# Substitutions at the interface of a nanobody and an FeS cluster biogenesis protein

The target is an FeS cluster biogenesis domain-containing protein from Bacillales.

Target sequence: MNVKFSDRAVERLNQEPAIAYQLNPSLGGCSIGADWVTFVGMKELGSEMEQQLLSTNFKPVLLGHKSDHLFDEDLVLDFNPSKSTFILKSNSQIYTAYMKLEYRN

Starting nanobody, numbered sequentially along its chain: QLQLQESGPGLVKPSETLSLTCTVSGGIISISYSYESWIRQPPGKGLEWIGHIFDSTITFYNPSLENRVTISVDTSKNQFSLKLSSVTAADTAVYYCARFEYSGKGRSITIYRGQGTLVTVSS

Backbone model:
Amino acid sequence: MNVKFSDRAVERLNQEPAIAYQLNPSLGGCSIGADWVTFVGMKELGSEMEQQLLSTNFKPVLLGHKSDHLFDEDLVLDFNPSKSTFILKSNSQIYTAYMKLEYRN
Amino acid sequence: QLQLQESGPGLVKPSETLSLTCTVSGGIISISYSYESWIRQPPGKGLEWIGHIFDSTITFYNPSLENRVTISVDTSKNQFSLKLSSVTAADTAVYYCARFEYSGKGRSITIYRGQGTLVTVSS
Repeated sequence: MNVKFSDRAVERLNQEPAIAYQLNPSLGGCSIGADWVTFVGMKELGSEMEQQLLSTNFKPVLLGHKSDHLFDEDLVLDFNPSKSTFILKSNSQIYTAYMKLEYRN
Repeated sequence: QLQLQESGPGLVKPSETLSLTCTVSGGIISISYSYESWIRQPPGKGLEWIGHIFDSTITFYNPSLENRVTISVDTSKNQFSLKLSSVTAADTAVYYCARFEYSGKGRSITIYRGQGTLVTVSS
């Protein structure tokens, strides 16, 4: 399974200090104002994670390994400059249009 | 315990090619489901992703580097390499290699990073 970043997503994200990204769907609940998919920039690398590697046309992407059944098609990660939000979609559906890039410590 | 170490010249002249090698020790480079990545940090700036090779075959590079990048893997030497052509002073940075791989436990990933090496582009 791949993630394809659109040209405008790459343009927006290439200036970020993140060296990799995580996509973490939440099935149990989210903070108020947060999307059900958490989009996290990684500025430092941990030693071990329960994640799945995805092939990308840009920086590496990790997906929660228990979440692979939620996405059975190749993914597109796009950016909406009007709303400053990211879109996660496939050829057949939009999973969310309201992701914001977050950094975790 | 697996370790990564960058090696190569610390000084490169403008217009020449920057060439770095990342040597993996304490383990063997797997040829599947791994990233071999190069990252740099220019002085006083944030980290910048240079590119990666995935699954030892599929390469993707930072489009801001305008096709000046080549990343390759040599599994027989347990190494992967970066070449950056036509360098300028803007390419002065600390260069890091990194590797994302499964830990052998099936459902977890280990991420390794080298200590970094400074490359200065100067006359």

All structures and binding changes here come from computational scoring of predicted interfaces, not from measurement.

## CDR2 and the neighbouring loops

The first variant combines H52I and F60Q in the nanobody's CDR2 and is predicted to bind far worse than the starting design, which remains the template. In that template, His52 hydrogen-bonds to the backbone of target Phe58, while Phe60 rests against target Thr56 and Asn57. Isoleucine cannot supply that bond, but the variant has no reliable pose, and either substitution could be responsible.

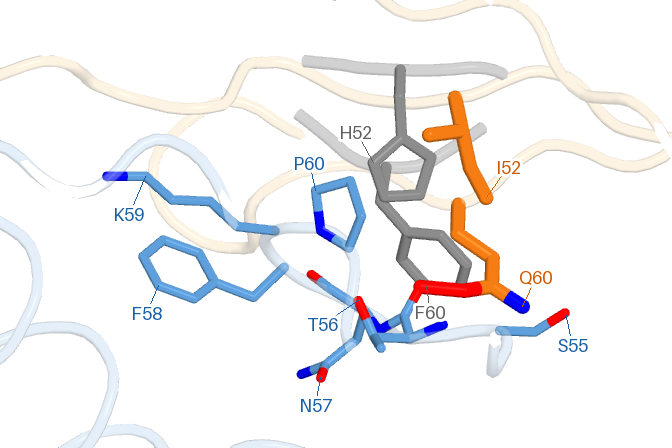
H52I and F60Q beside target Ser55 to Pro60, with old side chains in gray, new ones in orange and target residues in blue. These views use one predicted model apiece and draw its polar contacts as dashes; the discussion ignores those that don't recur across predictions.

Y33F, in CDR1, is predicted to be neutral and is not kept. Either ring only grazes target Leu53, so the tyrosine hydroxyl probably contributes little. Elsewhere, binder Arg107 loses its contact with target His65 at no evident cost.

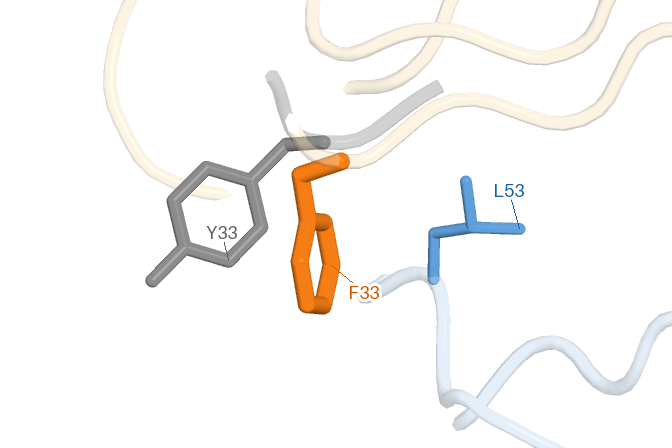
Y33F next to target Leu53.

Pairing H52Y with F100Y is predicted to destabilize the complex greatly. The template's Phe100, in CDR3, sits in a hydrophobic patch formed by target Ala20, Leu45, Leu53 and Pro60. The variant adds a hydroxyl there and replaces binder His52 with a larger ring. Either might disturb the fit, but no dependable structure shows how.

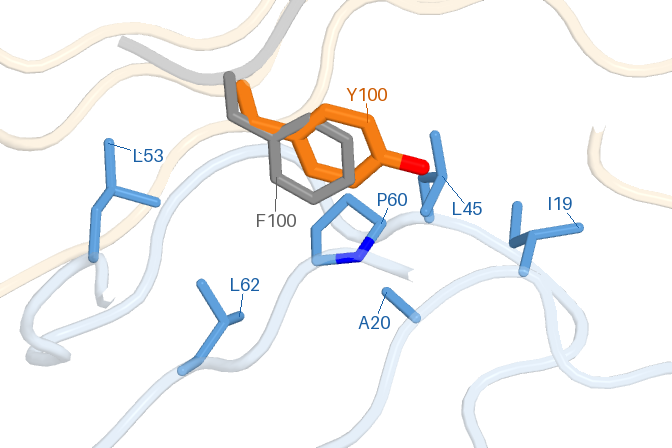
F100Y, overlaid on the template's pose, near target Ala20, Leu45, Leu53 and Pro60.

A CDR3 variant carrying Y102R, R107L, T110V and I111L is far inferior by the score. In the template, Tyr102 and Thr110 make only marginal contact, and Arg107 leans on target His65. Binder Ile111 is more involved, lying against target Leu45 and Met49 and pairing its backbone with that of target Ser47. The variant cannot be placed with confidence, so the loss cannot be traced to one position.

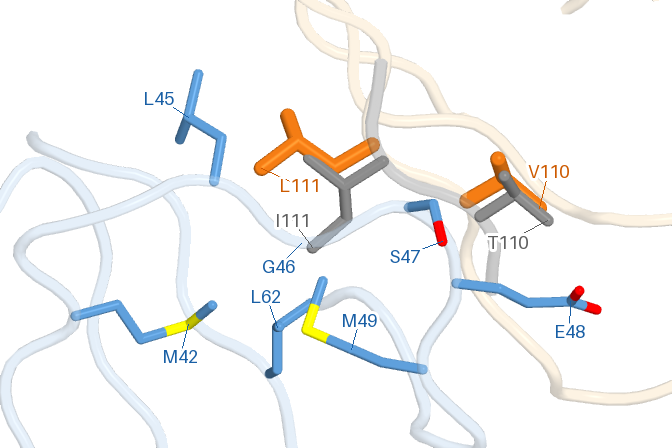
I111L and T110V beside target Met42 and the loop from Leu45 to Met49.

With H52T alone, the nanobody is expected to be a much weaker binder, and no convincing pose emerges. Threonine can form hydrogen bonds but may be too short to reach the backbone of target Phe58. Because the isoleucine and tyrosine variants also fare badly, histidine's particular size and polarity seem to suit this site.

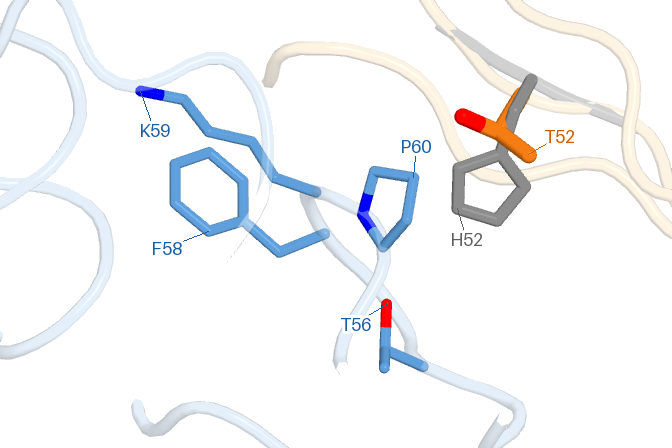
H52T, overlaid on the template's pose, with target Thr56, Phe58, Lys59 and Pro60.

## CDR1 and CDR3 around target Leu53

S37T and S103R together leave predicted binding about the same, and neither is retained. In the template, Ser37 brushes target Pro60 and Ser103 brushes target Glu48. Neither replacement holds a steady contact, and binder Arg107 again loses target His65. Adding a positive charge near an acidic residue does not guarantee a salt bridge.

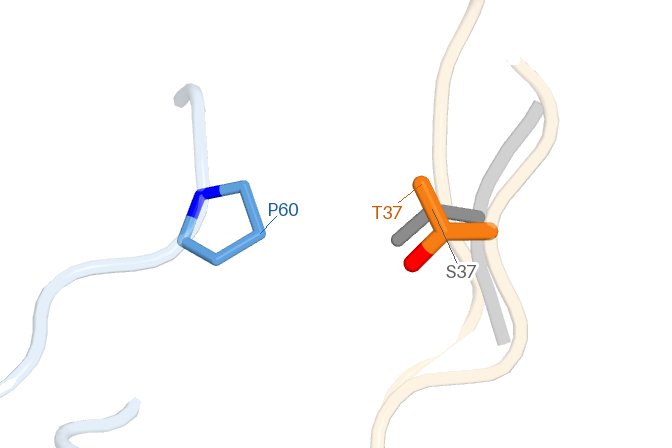
S37T near target Pro60.

The combination of Y35W, F60N, F100E and R107Q is predicted to be strongly deleterious. The template's Tyr35 covers target Leu53 and Pro60 and hydrogen-bonds to the backbone of target Leu54. Tryptophan adds bulk there, while Glu100 would bring a charge into the same hydrophobic patch. Both are plausible liabilities, but binder positions 60 and 107 also touch the target, and there is no trustworthy pose to inspect.

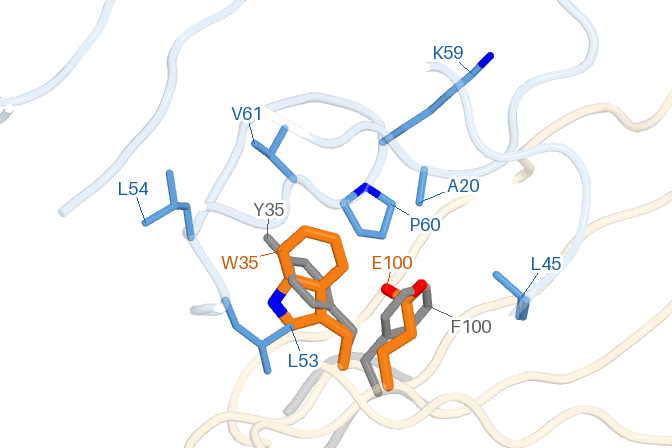
Y35W and F100E, overlaid on the template's pose, around target Leu45, Leu53, Leu54 and Pro60.

A variant with Y33L, Y35I, D55N and I109V is predicted to bind better and becomes the template. Binder Ile35 still covers target Leu53 and Pro60, although the hydrogen bond to Leu54 is gone. Binder Val109 preserves the backbone pairing with target Met49 and the contacts with target Gln51 and Leu53, adding Gln52 and Leu62. Binder Tyr102 also gains target Gln52, whereas Leu33 stays peripheral and Asn55 has no stable partner. Smaller aliphatic side chains may let the loops settle closer to the target strand, though no single substitution can take the credit.

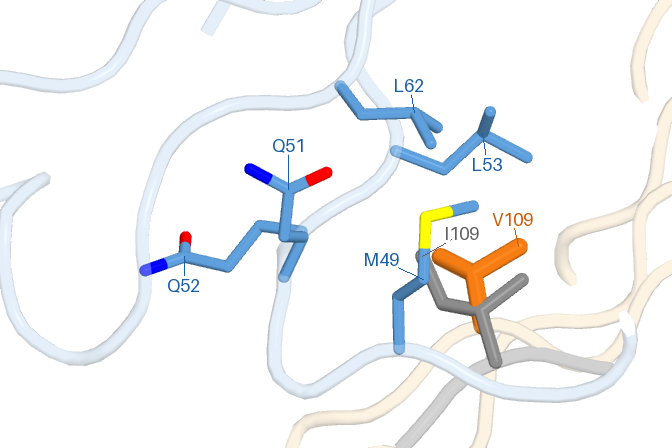
I109V among target Met49, Gln51, Gln52, Leu53 and Leu62.

Adding A98E and Y102F gives a variant expected to be a far weaker binder than this new template. Binder Ala98 lies at the edge of target Leu45, a potentially awkward place for a larger, charged side chain. Binder Tyr102, which contacts target Gln52, loses its hydroxyl. Without a reliable pose, either explanation remains open.

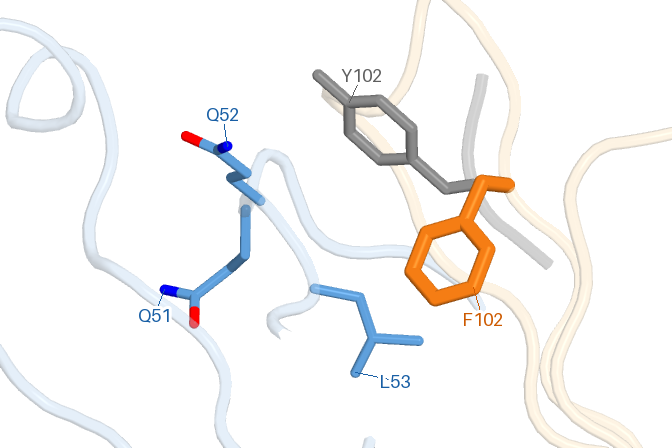
Y102F beside target Gln51, Gln52 and Leu53.

On its own, F100Y is predicted to destabilize the complex severely, so the template keeps Phe100. Burying a hydroxyl without a hydrogen-bond partner is costly, and the patch of target Ala20, Leu45, Leu53 and Pro60 may offer none as this template sits. That is an inference, since the variant's placement is uncertain.

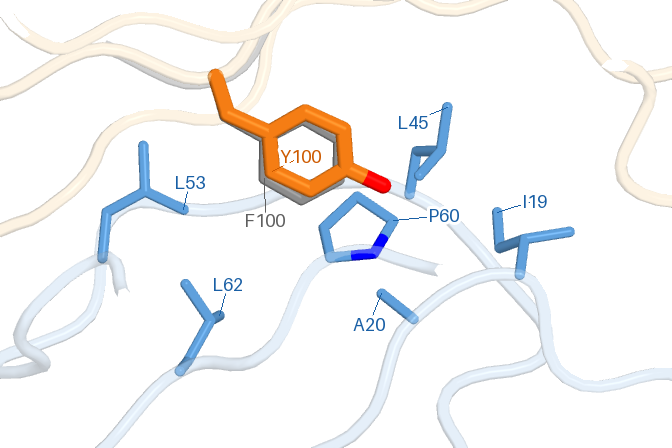
F100Y among target Ala20, Leu45, Leu53 and Pro60.

## The target loops at Thr56 and Glu48

F60N, now tried alone, is far superior by the score and is carried forward. Binder Phe60 had simply rested on target Thr56 and Asn57. Asparagine keeps the Asn57 contact and hydrogen-bonds to the Thr56 backbone, suggesting that a short amide suits this polar loop. Elsewhere, binder Leu47 meets target Lys43, binder Tyr102 bonds to the backbone of target Leu53, and binder Ser103 bonds to target Glu48. F60N appeared earlier in a poorly scoring combination, which shows how little a group's outcome can say about each member.

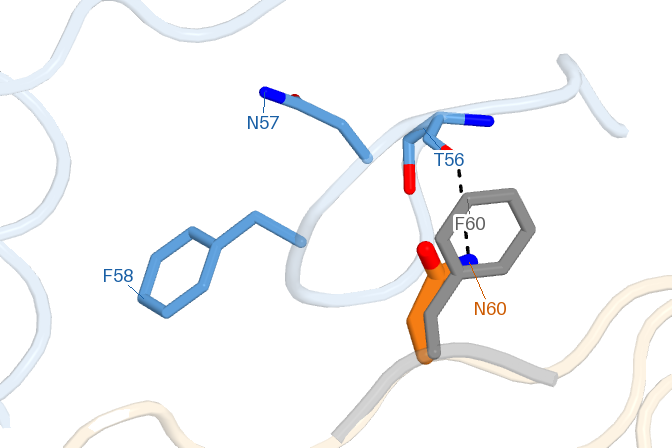
F60N beside target Thr56, Asn57 and Phe58.

With Y102L and I111E, the nanobody is predicted to bind much worse. The template's Tyr102 lies along target Gln52 and Leu53, and a leucine side chain cannot reproduce its hydrogen bond. Binder Ile111 sits among target Met42, Leu45 and Met49, nonpolar neighbours poorly suited to glutamate. Both substitutions may hurt, though no credible pose is available to confirm either.

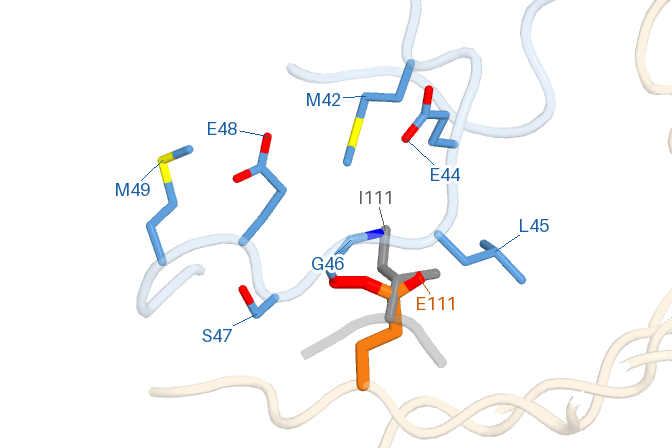
I111E near target Met42, Leu45 and Met49.

F100Y paired with G106R is predicted to be beneficial, and both enter the template. Binder Gly106 had only skimmed target His65, whereas Arg106 forms a salt bridge with target Glu48. Binder Tyr100 holds on to target Leu53 and Pro60 but loses Ala20. The surroundings adjust too: binder Leu33 now engages target Leu53, binder Ile39 trades target Ile19 for Leu45, and binder Tyr102 loses its hydrogen bond.

The salt bridge is a tempting explanation, but G106R is not tested alone. The template has also gained Asn60 since F100Y was tried singly, so the tolerance for tyrosine may depend on either change.

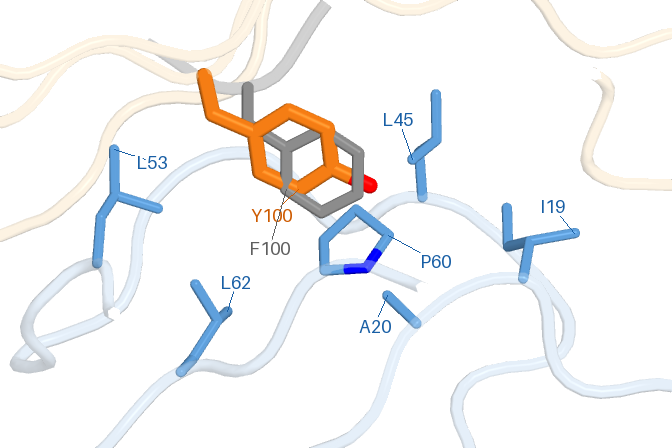
F100Y with target Ile19, Ala20, Leu45, Leu53 and Pro60.

## CDR3 around target Met49

Together, F54Q, Y100M, R107N and T110H are predicted to be neutral, leaving the template unchanged. Binder Gln54 keeps target Ser55 and bonds to the backbone of target Thr56, while binder Met100 covers target Leu53 and Pro60 as tyrosine did. Binder Asn107 hydrogen-bonds to target His65, and binder His110 lies against target Glu48. These gains may be offset by binder Trp49 losing target Pro60 and binder Arg113 losing target Leu45. In this combination, position 100 does not need an aromatic ring.

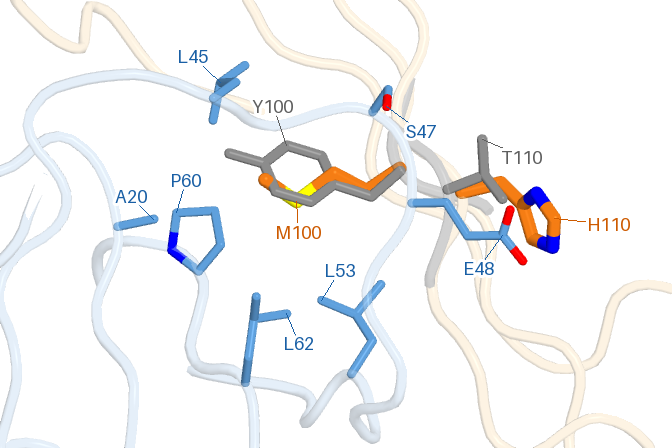
Y100M and T110H with target Ser47, Glu48, Leu53 and Pro60.

The I111L variant is inferior by the score and is set aside. Leucine preserves the backbone bond to target Ser47 and the contact with target Leu45, but no longer reaches target Gly46 or Met49. Contacts elsewhere are both gained and lost. As the two side chains are isomers, the difference probably comes from shape, with isoleucine's branch near the backbone fitting this loop more closely.

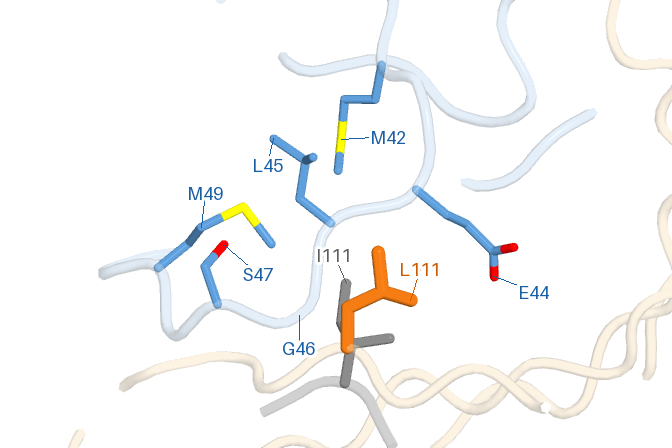
I111L against target Leu45, Gly46, Ser47 and Met49.

V109Y is predicted to be highly deleterious, so valine stays. Tyrosine retains the backbone pairing with target Met49 and the contacts with target Leu53 and Leu62, while exchanging packing against target Gln52 for Met49 and Gln51. Binder Leu33 loses target Leu53. The ring may crowd a site that accepts valine or isoleucine, but these modest contact changes do not explain so large a drop.

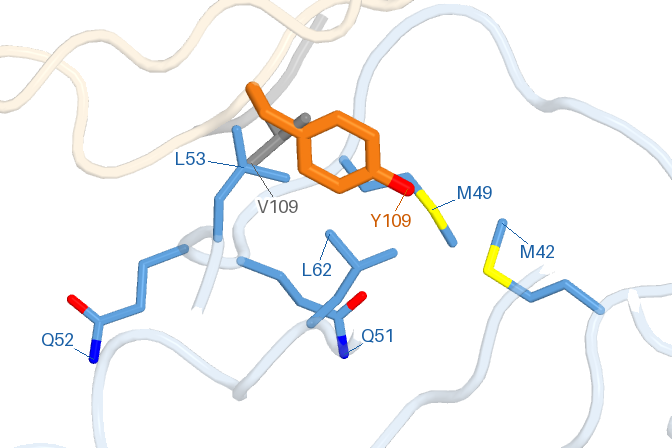
V109Y among target Met49, Gln51, Gln52, Leu53 and Leu62.

## The whole interface

The best design carries Y33L, Y35I, D55N, F60N, F100Y, G106R and I109V. It is predicted to bind far better than the starting nanobody, and its interface is modelled with confidence.

Final sequence: QLQLQESGPGLVKPSETLSLTCTVSGGIISISLSIESWIRQPPGKGLEWIGHIFNSTITNYNPSLENRVTISVDTSKNQFSLKLSSVTAADTAVYYCARYEYSGKRRSVTIYRGQGTLVTVSS

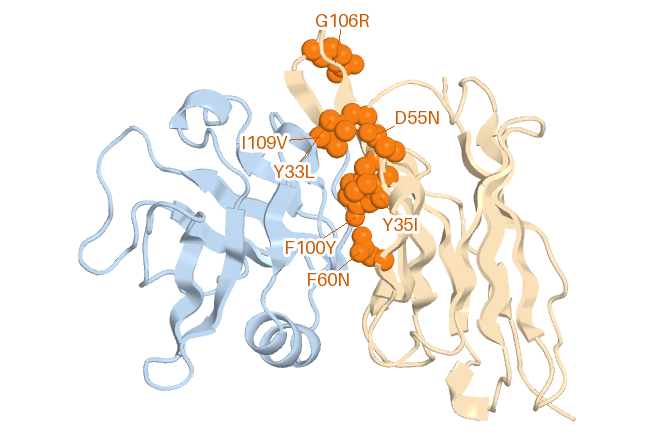
The final complex, with the target in pale blue, the binder in pale orange and side chains that differ from the start as orange spheres.

The predictions favor a binder that covers target Leu53 and Pro60 with largely nonpolar side chains. Isoleucine serves at binder position 35, and position 100 accepts phenylalanine or, in suitable company, tyrosine or methionine. At binder positions 109 and 111, whose backbones pair with target Met49 and Ser47, the favored residues are the β-branched valine and isoleucine, respectively. Framework Leu47, Trp49, Pro63 and Ser64 extend the interface, though their preferences are untested.

Around this core, the predictions favor well-placed polar groups: His52 beside target Lys59 and Pro60, Asn60 bonding to the backbone of target Thr56 and, less certainly, Arg106 opposite target Glu48. They argue against replacing binder His52, putting a large ring at 109 or reshaping Ile111. Variants that bring glutamate to the hydrophobic surface at binder positions 98, 100 or 111 also score poorly, although each carries other substitutions.